The target is a DUF5643 domain-containing protein.

Target sequence: MNGEWVFEFKTDRKDLELDTKSLKLNQSFELGKDETITLKEYRTNALGPNIIYDRNIHNKDLVSYDIKLLGKDNLGNDVEFYLINANENKGKLTLSNLEENLDKNATELKLVPYAAKQPNTSGKMSDDFKKIGDAFTINLNELK

Starting minibinder: SFEEKIEEIIDEAEKELKELVKNGASFDDIEEVLLKYKLKAKEEAEKSGVKKLKVEQRFVFEDAKGERIIFQFPFDYKSKSKDSN

Every structure and binding outcome here is a computer prediction, not a laboratory measurement.

What happens when the binder takes K42->R in helix 2, along with E67->Q and F75->M in strand 2?

Prediction: Predicted binding stays about the same. R42 keeps the lysine's salt bridge to target E99 and also leans on target L98. Q67 removes a negative charge beside target E88, but M75 gives up the phenylalanine's contact with target L98. These effects may cancel, or each may be small. The starting design remains the parent, the best design so far and the one that receives the next edits.

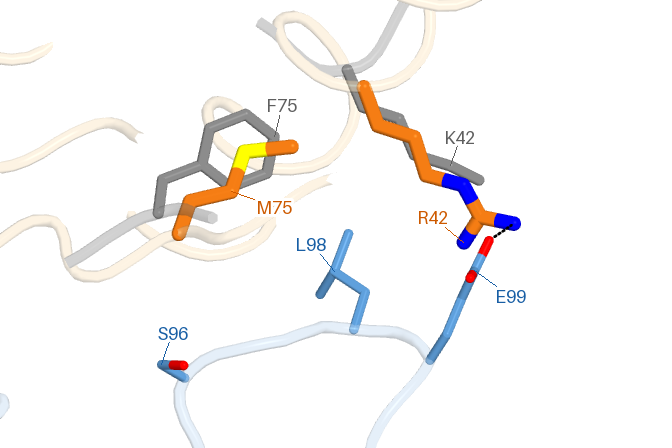
K42->R and F75->M near target S96, L98 and E99, with old side chains gray, new ones orange and target residues blue. The close-ups each come from a single predicted structure, whose polar contacts are dashed; the description keeps to bonds found in a majority of the models.

How does the binder respond to E56->D, Q57->N and R58->L in strand 1, plus I70->L in strand 2?

Prediction: This candidate is a poorer predicted binder, and the parent stays. In the parent, E56, R58 and I70 pair backbone to backbone with target M125, G123 and A86, respectively, and R58 also hydrogen-bonds to target S64 and P119. Leucine cannot make side-chain hydrogen bonds, so R58->L is a plausible culprit. But the candidate cannot be placed reliably on the target, and no edit is isolated.

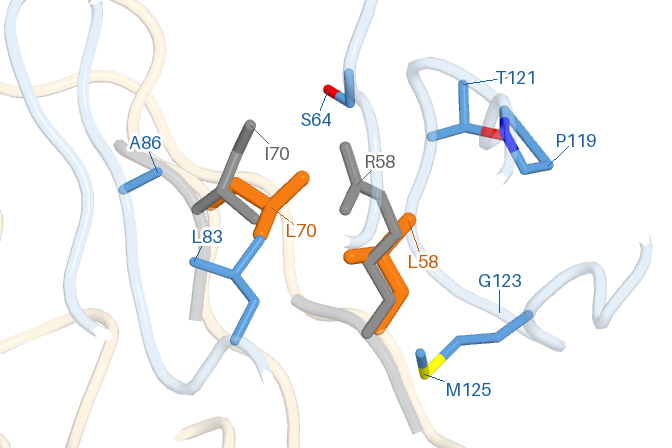
R58->L and I70->L, with target residues including S64, A86, P119 and G123.

What does K42->R do alone?

Prediction: It leaves predicted binding essentially unchanged. Lysine and arginine both offer a positive charge to target E99, and both form the salt bridge. The side chain's packing moves from target E99 to L98 with no evident benefit, so the parent keeps its lysine.

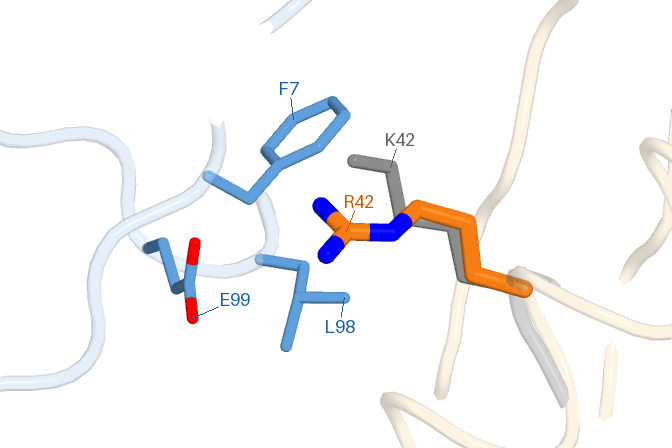
K42->R beside target F7, L98 and E99.

And Q57->N alone, which shortens an amide side chain in strand 1?

Prediction: The candidate is on a par with the parent in predicted binding and is set aside. Either amide only grazes target G123 and M125. Elsewhere, binder D28 gains salt bridges to target R13 and K92, and binder E31 settles against target I84, a reminder that extra contacts in a model need not improve the outcome.

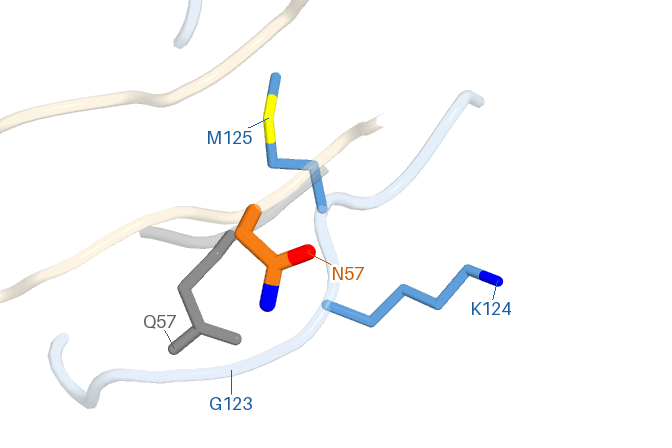
Q57->N next to target G123, K124 and M125.

Does trimming a binder loop residue with K80->A matter?

Prediction: Predicted binding holds steady. The lysine has only a glancing contact with target E99, and the alanine has no consistent partner, so there is probably little to lose. Binder E31 also stops packing against target K92. The edit is not kept.

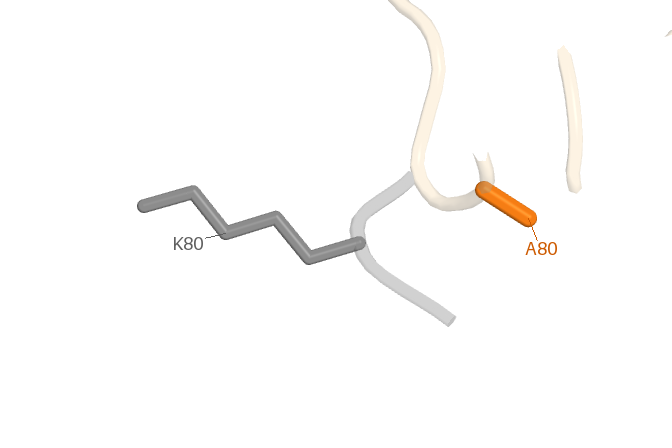
K80->A, with the old binder overlaid on the new pose and no target residue near enough to draw.

What about reversing a charge in strand 2 with E67->R?

Prediction: Predicted binding is neither stronger nor weaker. Binder E67 sits near target E88, so replacing it should relieve repulsion between the acids. Yet the arginine merely brushes E88 and forms no salt bridge. Charge here seems to count for little, and E67 stays.

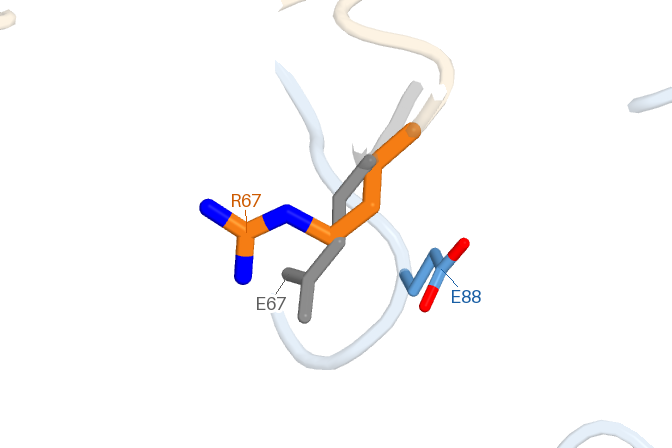
E67->R beside target E88.

How does a bulkier side chain in helix 2, L39->W, fare?

Prediction: The result is a comparable predicted binder. Tryptophan rests on target L98 just as leucine does, and its large ring finds no new partner. Binder R58 and P74 pick up contact with target M125, but the candidate does not displace the parent.

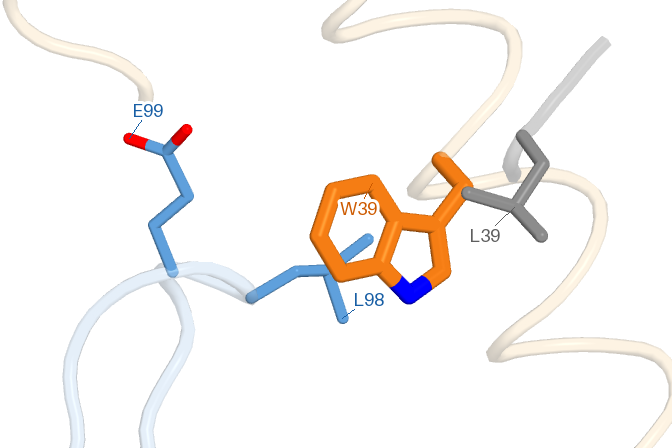
L39->W near target L98 and E99.

One position earlier in that helix, what does K38->R do?

Prediction: There is no real change in predicted binding. Arginine preserves the lysine's packing against target L98 and adds a hydrogen bond to the backbone of target L95. Such a bond may do little more than replace one with water. The parent is retained.

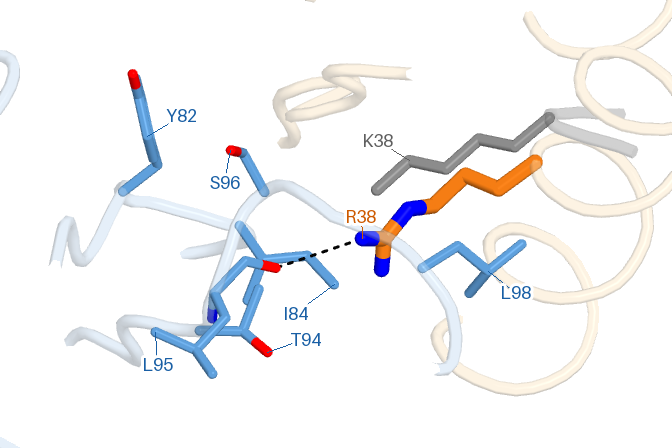
K38->R among target residues including I84, L95 and L98.

What comes of E31->N and L35->F in helix 2, combined with F71->L in strand 2?

Prediction: Predicted binding is much as before, and the edits are dropped. N31 still hydrogen-bonds to target N85 but loses the glutamate's salt bridge and packing with target K92. F35 finds no lasting contact, where leucine skims target L98, and L71 lies against target N85 as phenylalanine does. The bridge to K92 looks dispensable, at least in this combination.

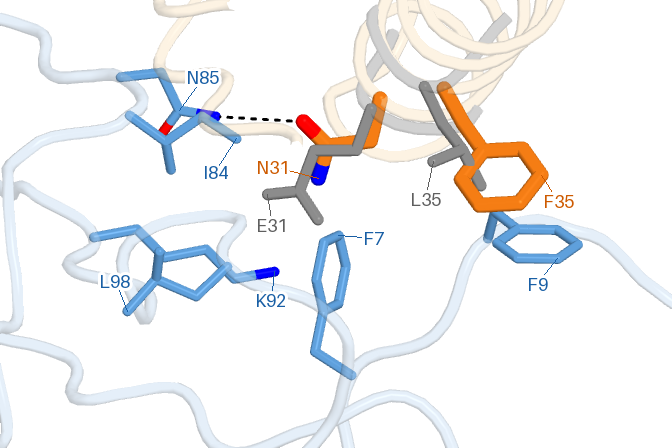
E31->N and L35->F, with target residues including N85, K92 and L98.

Suppose K38->L in helix 2 comes with I70->T, Q72->N and P74->V in strand 2?

Prediction: This candidate roughly matches the parent in predicted binding and is not adopted. L38 still meets target L98, and T70 keeps the backbone pairing with target A86. The shorter N72 preserves hydrogen bonds to target D66, L83 and I84, though it no longer packs against L83. V74 loses a backbone hydrogen bond to target Y82 but contacts Y82 and M125, while binder R58 gains a salt bridge to target D66.

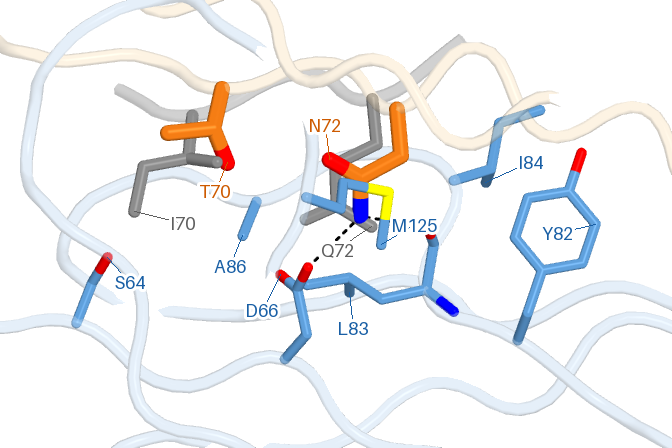
Q72->N and I70->T facing target residues including D66, L83, I84 and A86.

What if K38->L and Q72->N are instead joined by Q57->Y in strand 1 and R68->I in strand 2?

Prediction: Predicted binding is stronger, and all four edits pass into the new parent. Y57 lies against target S122 and G123, along a loop that glutamine hardly reaches. A flat aromatic ring suits the exposed backbone around a glycine. I68 makes only faint contact, whereas R68 has a backbone hydrogen bond to target E88 and packs against target N120.

L38 and N72 behave as in the previous candidate, and the salt bridge from binder R58 to target D66 appears again. Binder E31 shifts its packing from target K92 to I84. The tyrosine is an appealing explanation, but this candidate cannot separate the edits.

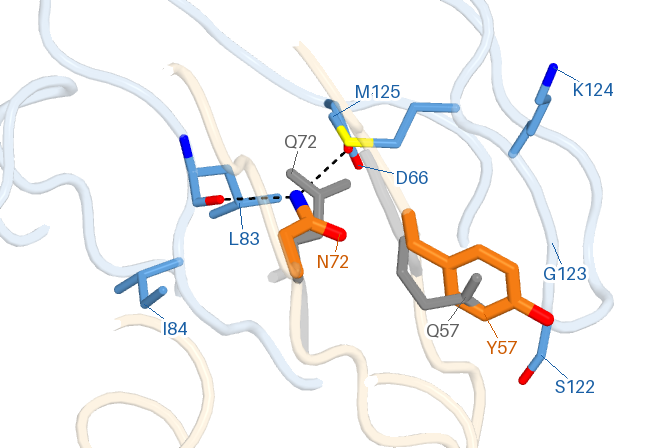
Q72->N and Q57->Y, with target residues including D66, I84, S122 and G123.

What happens when that tyrosine becomes a lysine, Y57->K?

Prediction: Predicted binding weakens, so Y57 stays. The flexible lysine only skims target G123 and M125, losing the ring's packing on S122 and G123. Binder E31 also loses its contact with target I84. This single edit shows that tyrosine is favored over lysine here, probably because it covers the target loop better.

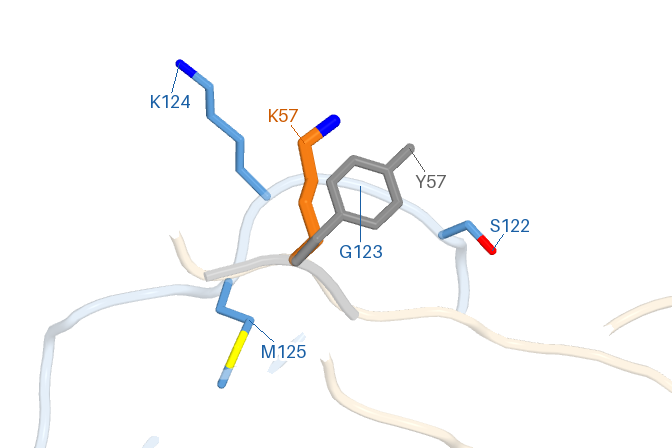
Y57->K along target S122, G123, K124 and M125.

How are the charged replacements F27->K and L34->D in helix 2, and P74->E in strand 2, received?

Prediction: They make a poorer predicted binder and are discarded. In the parent, F27 covers target N85 and A86, L34 meets target I84, and P74 touches target Y82 and I84. Now the binder sits differently: K27 contacts target W5, D34 has no stable partner, and E74 keeps only Y82. Binder E31 and Y57 also lose their packing on target I84 and S122, respectively. Burying charges around the nonpolar I84 is probably costly, though no one edit can be blamed.

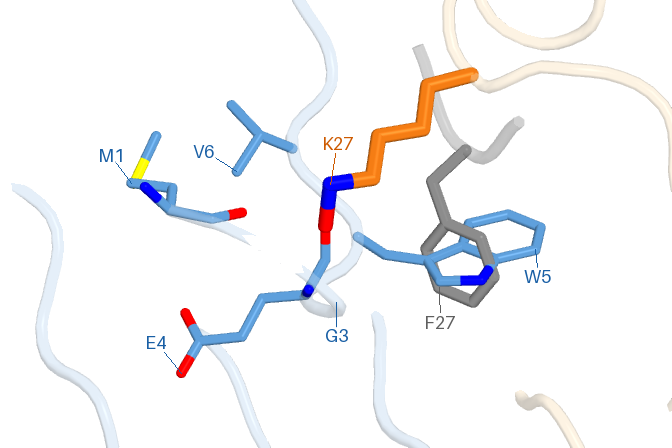
F27->K near target residues including E4, W5 and V6, with the old binder overlaid on the new pose.

What does F27->M do on its own?

Prediction: It gives a better predicted binder, which becomes the parent. Methionine contacts the same target residues as phenylalanine, N85 and A86, and nearby binder E31 regains its packing against target K92. A flexible nonpolar chain may fit this target strand more comfortably than a rigid ring, although the contacts alone do not establish why.

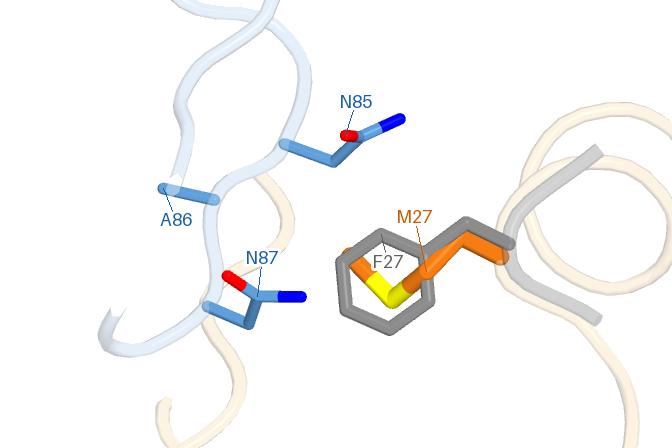
F27->M against target N85, A86 and N87.

What follows from shortening two acids, E31->D in helix 2 and E67->D in strand 2, alongside K80->L in the loop?

Prediction: Predicted binding is far weaker, and the parent stands. D31 keeps the hydrogen bond to target N85 and the salt bridge to target K92, but loses the packing against I84 and K92. Binder M27 also slips off target A86. D67 remains beside the like-charged target E88, and L80 loses a marginal contact with target E99.

Looser packing along helix 2 may contribute. However, the similarly short N31 is tolerated in an earlier combination, so length at this position does not fully explain so large a drop.

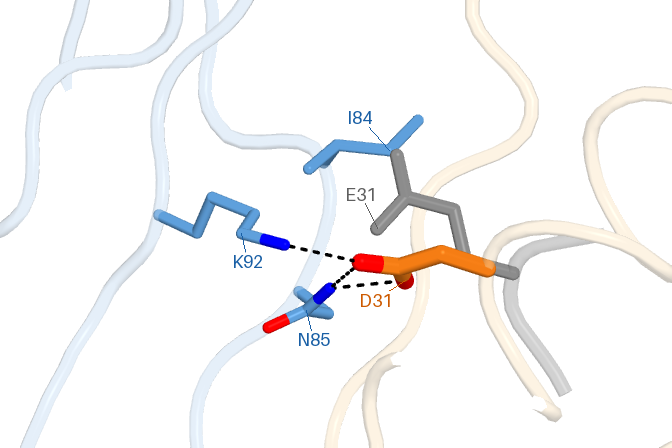
E31->D beside target I84, N85 and K92.

How do L35->N in helix 2, P74->V in strand 2 and D83->L in the loop work together?

Prediction: The candidate is a better predicted binder, and all three edits are carried forward. V74 stays against target Y82 but lacks the proline's contact with target I84, while neighboring binder F75 gains packing on target L98. Neither N35 nor L83 of the binder consistently touches the target. Valine generally suits a strand better than proline and may help position F75. Still, P74->V also appears in an earlier candidate with no gain, and the cause remains uncertain.

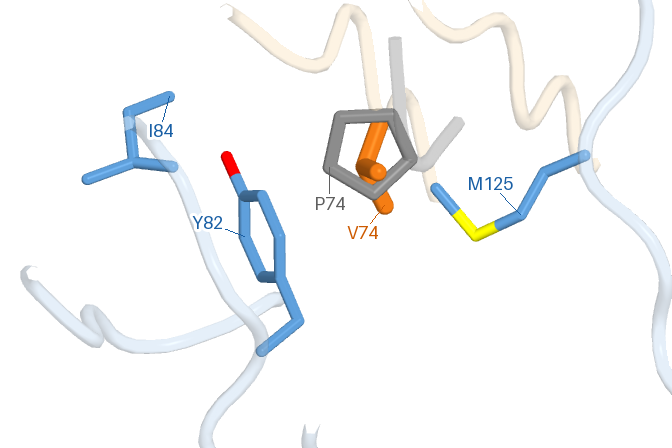
P74->V near target Y82, I84 and M125.

What is the effect of L39->K in helix 2, F59->P in strand 1 and I69->V in strand 2?

Prediction: This is a much poorer predicted binder, and none of its edits is kept. In the parent, L39 has no regular target partner, F59 just grazes target S122, and I69 rests on target N87. The candidate's placement is too uncertain to read new contacts. Proline lacks a backbone amide hydrogen and could distort the strand between binder R58 and V60, but the other edits may share responsibility.

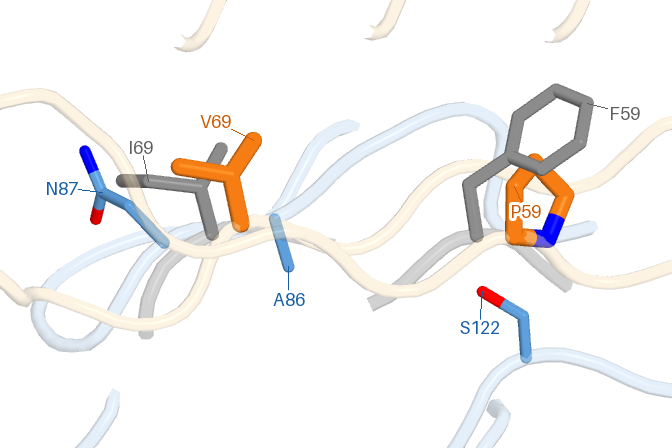
I69->V and F59->P, with target A86, N87 and S122.

The best design overall carries F27->M, L35->N, K38->L, Q57->Y, R68->I, Q72->N, P74->V and D83->L, and its predicted binding is far stronger than the starting design's.

Final sequence: SFEEKIEEIIDEAEKELKELVKNGASMDDIEEVLNKYLLKAKEEAEKSGVKKLKVEYRFVFEDAKGEIIIFNFVFDYKSKSKLSN

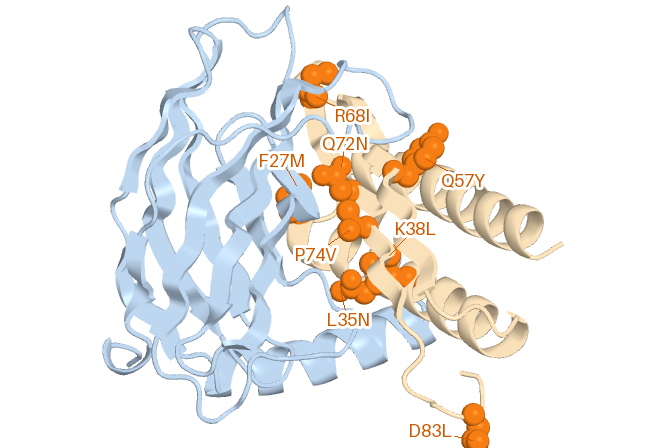
The final complex, with the target pale blue, the binder pale orange and side chains that differ from the start as orange spheres.

For this target, the predictions favor a binder whose strands pair with the target's backbone. Binder E56 and R58 pair with target M125 and G123, while binder I70 and N72 pair with target A86 and I84. Polar side chains accompany this pairing: binder R58 reaches target S64 and D66, and either glutamine or asparagine at binder position 72 hydrogen-bonds to D66.

The clearest side-chain preferences come from single edits. Tyrosine is favored over lysine at binder position 57, against the target loop around G123, and methionine over phenylalanine at position 27, against target N85 and A86. With less direct support, the predictions favor nonpolar residues at binder positions 34 and 74, facing target I84 and Y82. The best design also covers target L98 with L38 and F75, keeps a glutamate at 31 for target N85 and K92, and offers target E99 a positive charge at 42, where lysine and arginine serve about equally.

The combined edits argue against adding charges at binder positions 27, 34 and 74, putting proline into strand 1, removing R58, or shortening the acids at 31 and 67, though none of these is tested alone. Extra bulk at 39, arginine at 38 and a reversed charge at 67 bring no predicted gain.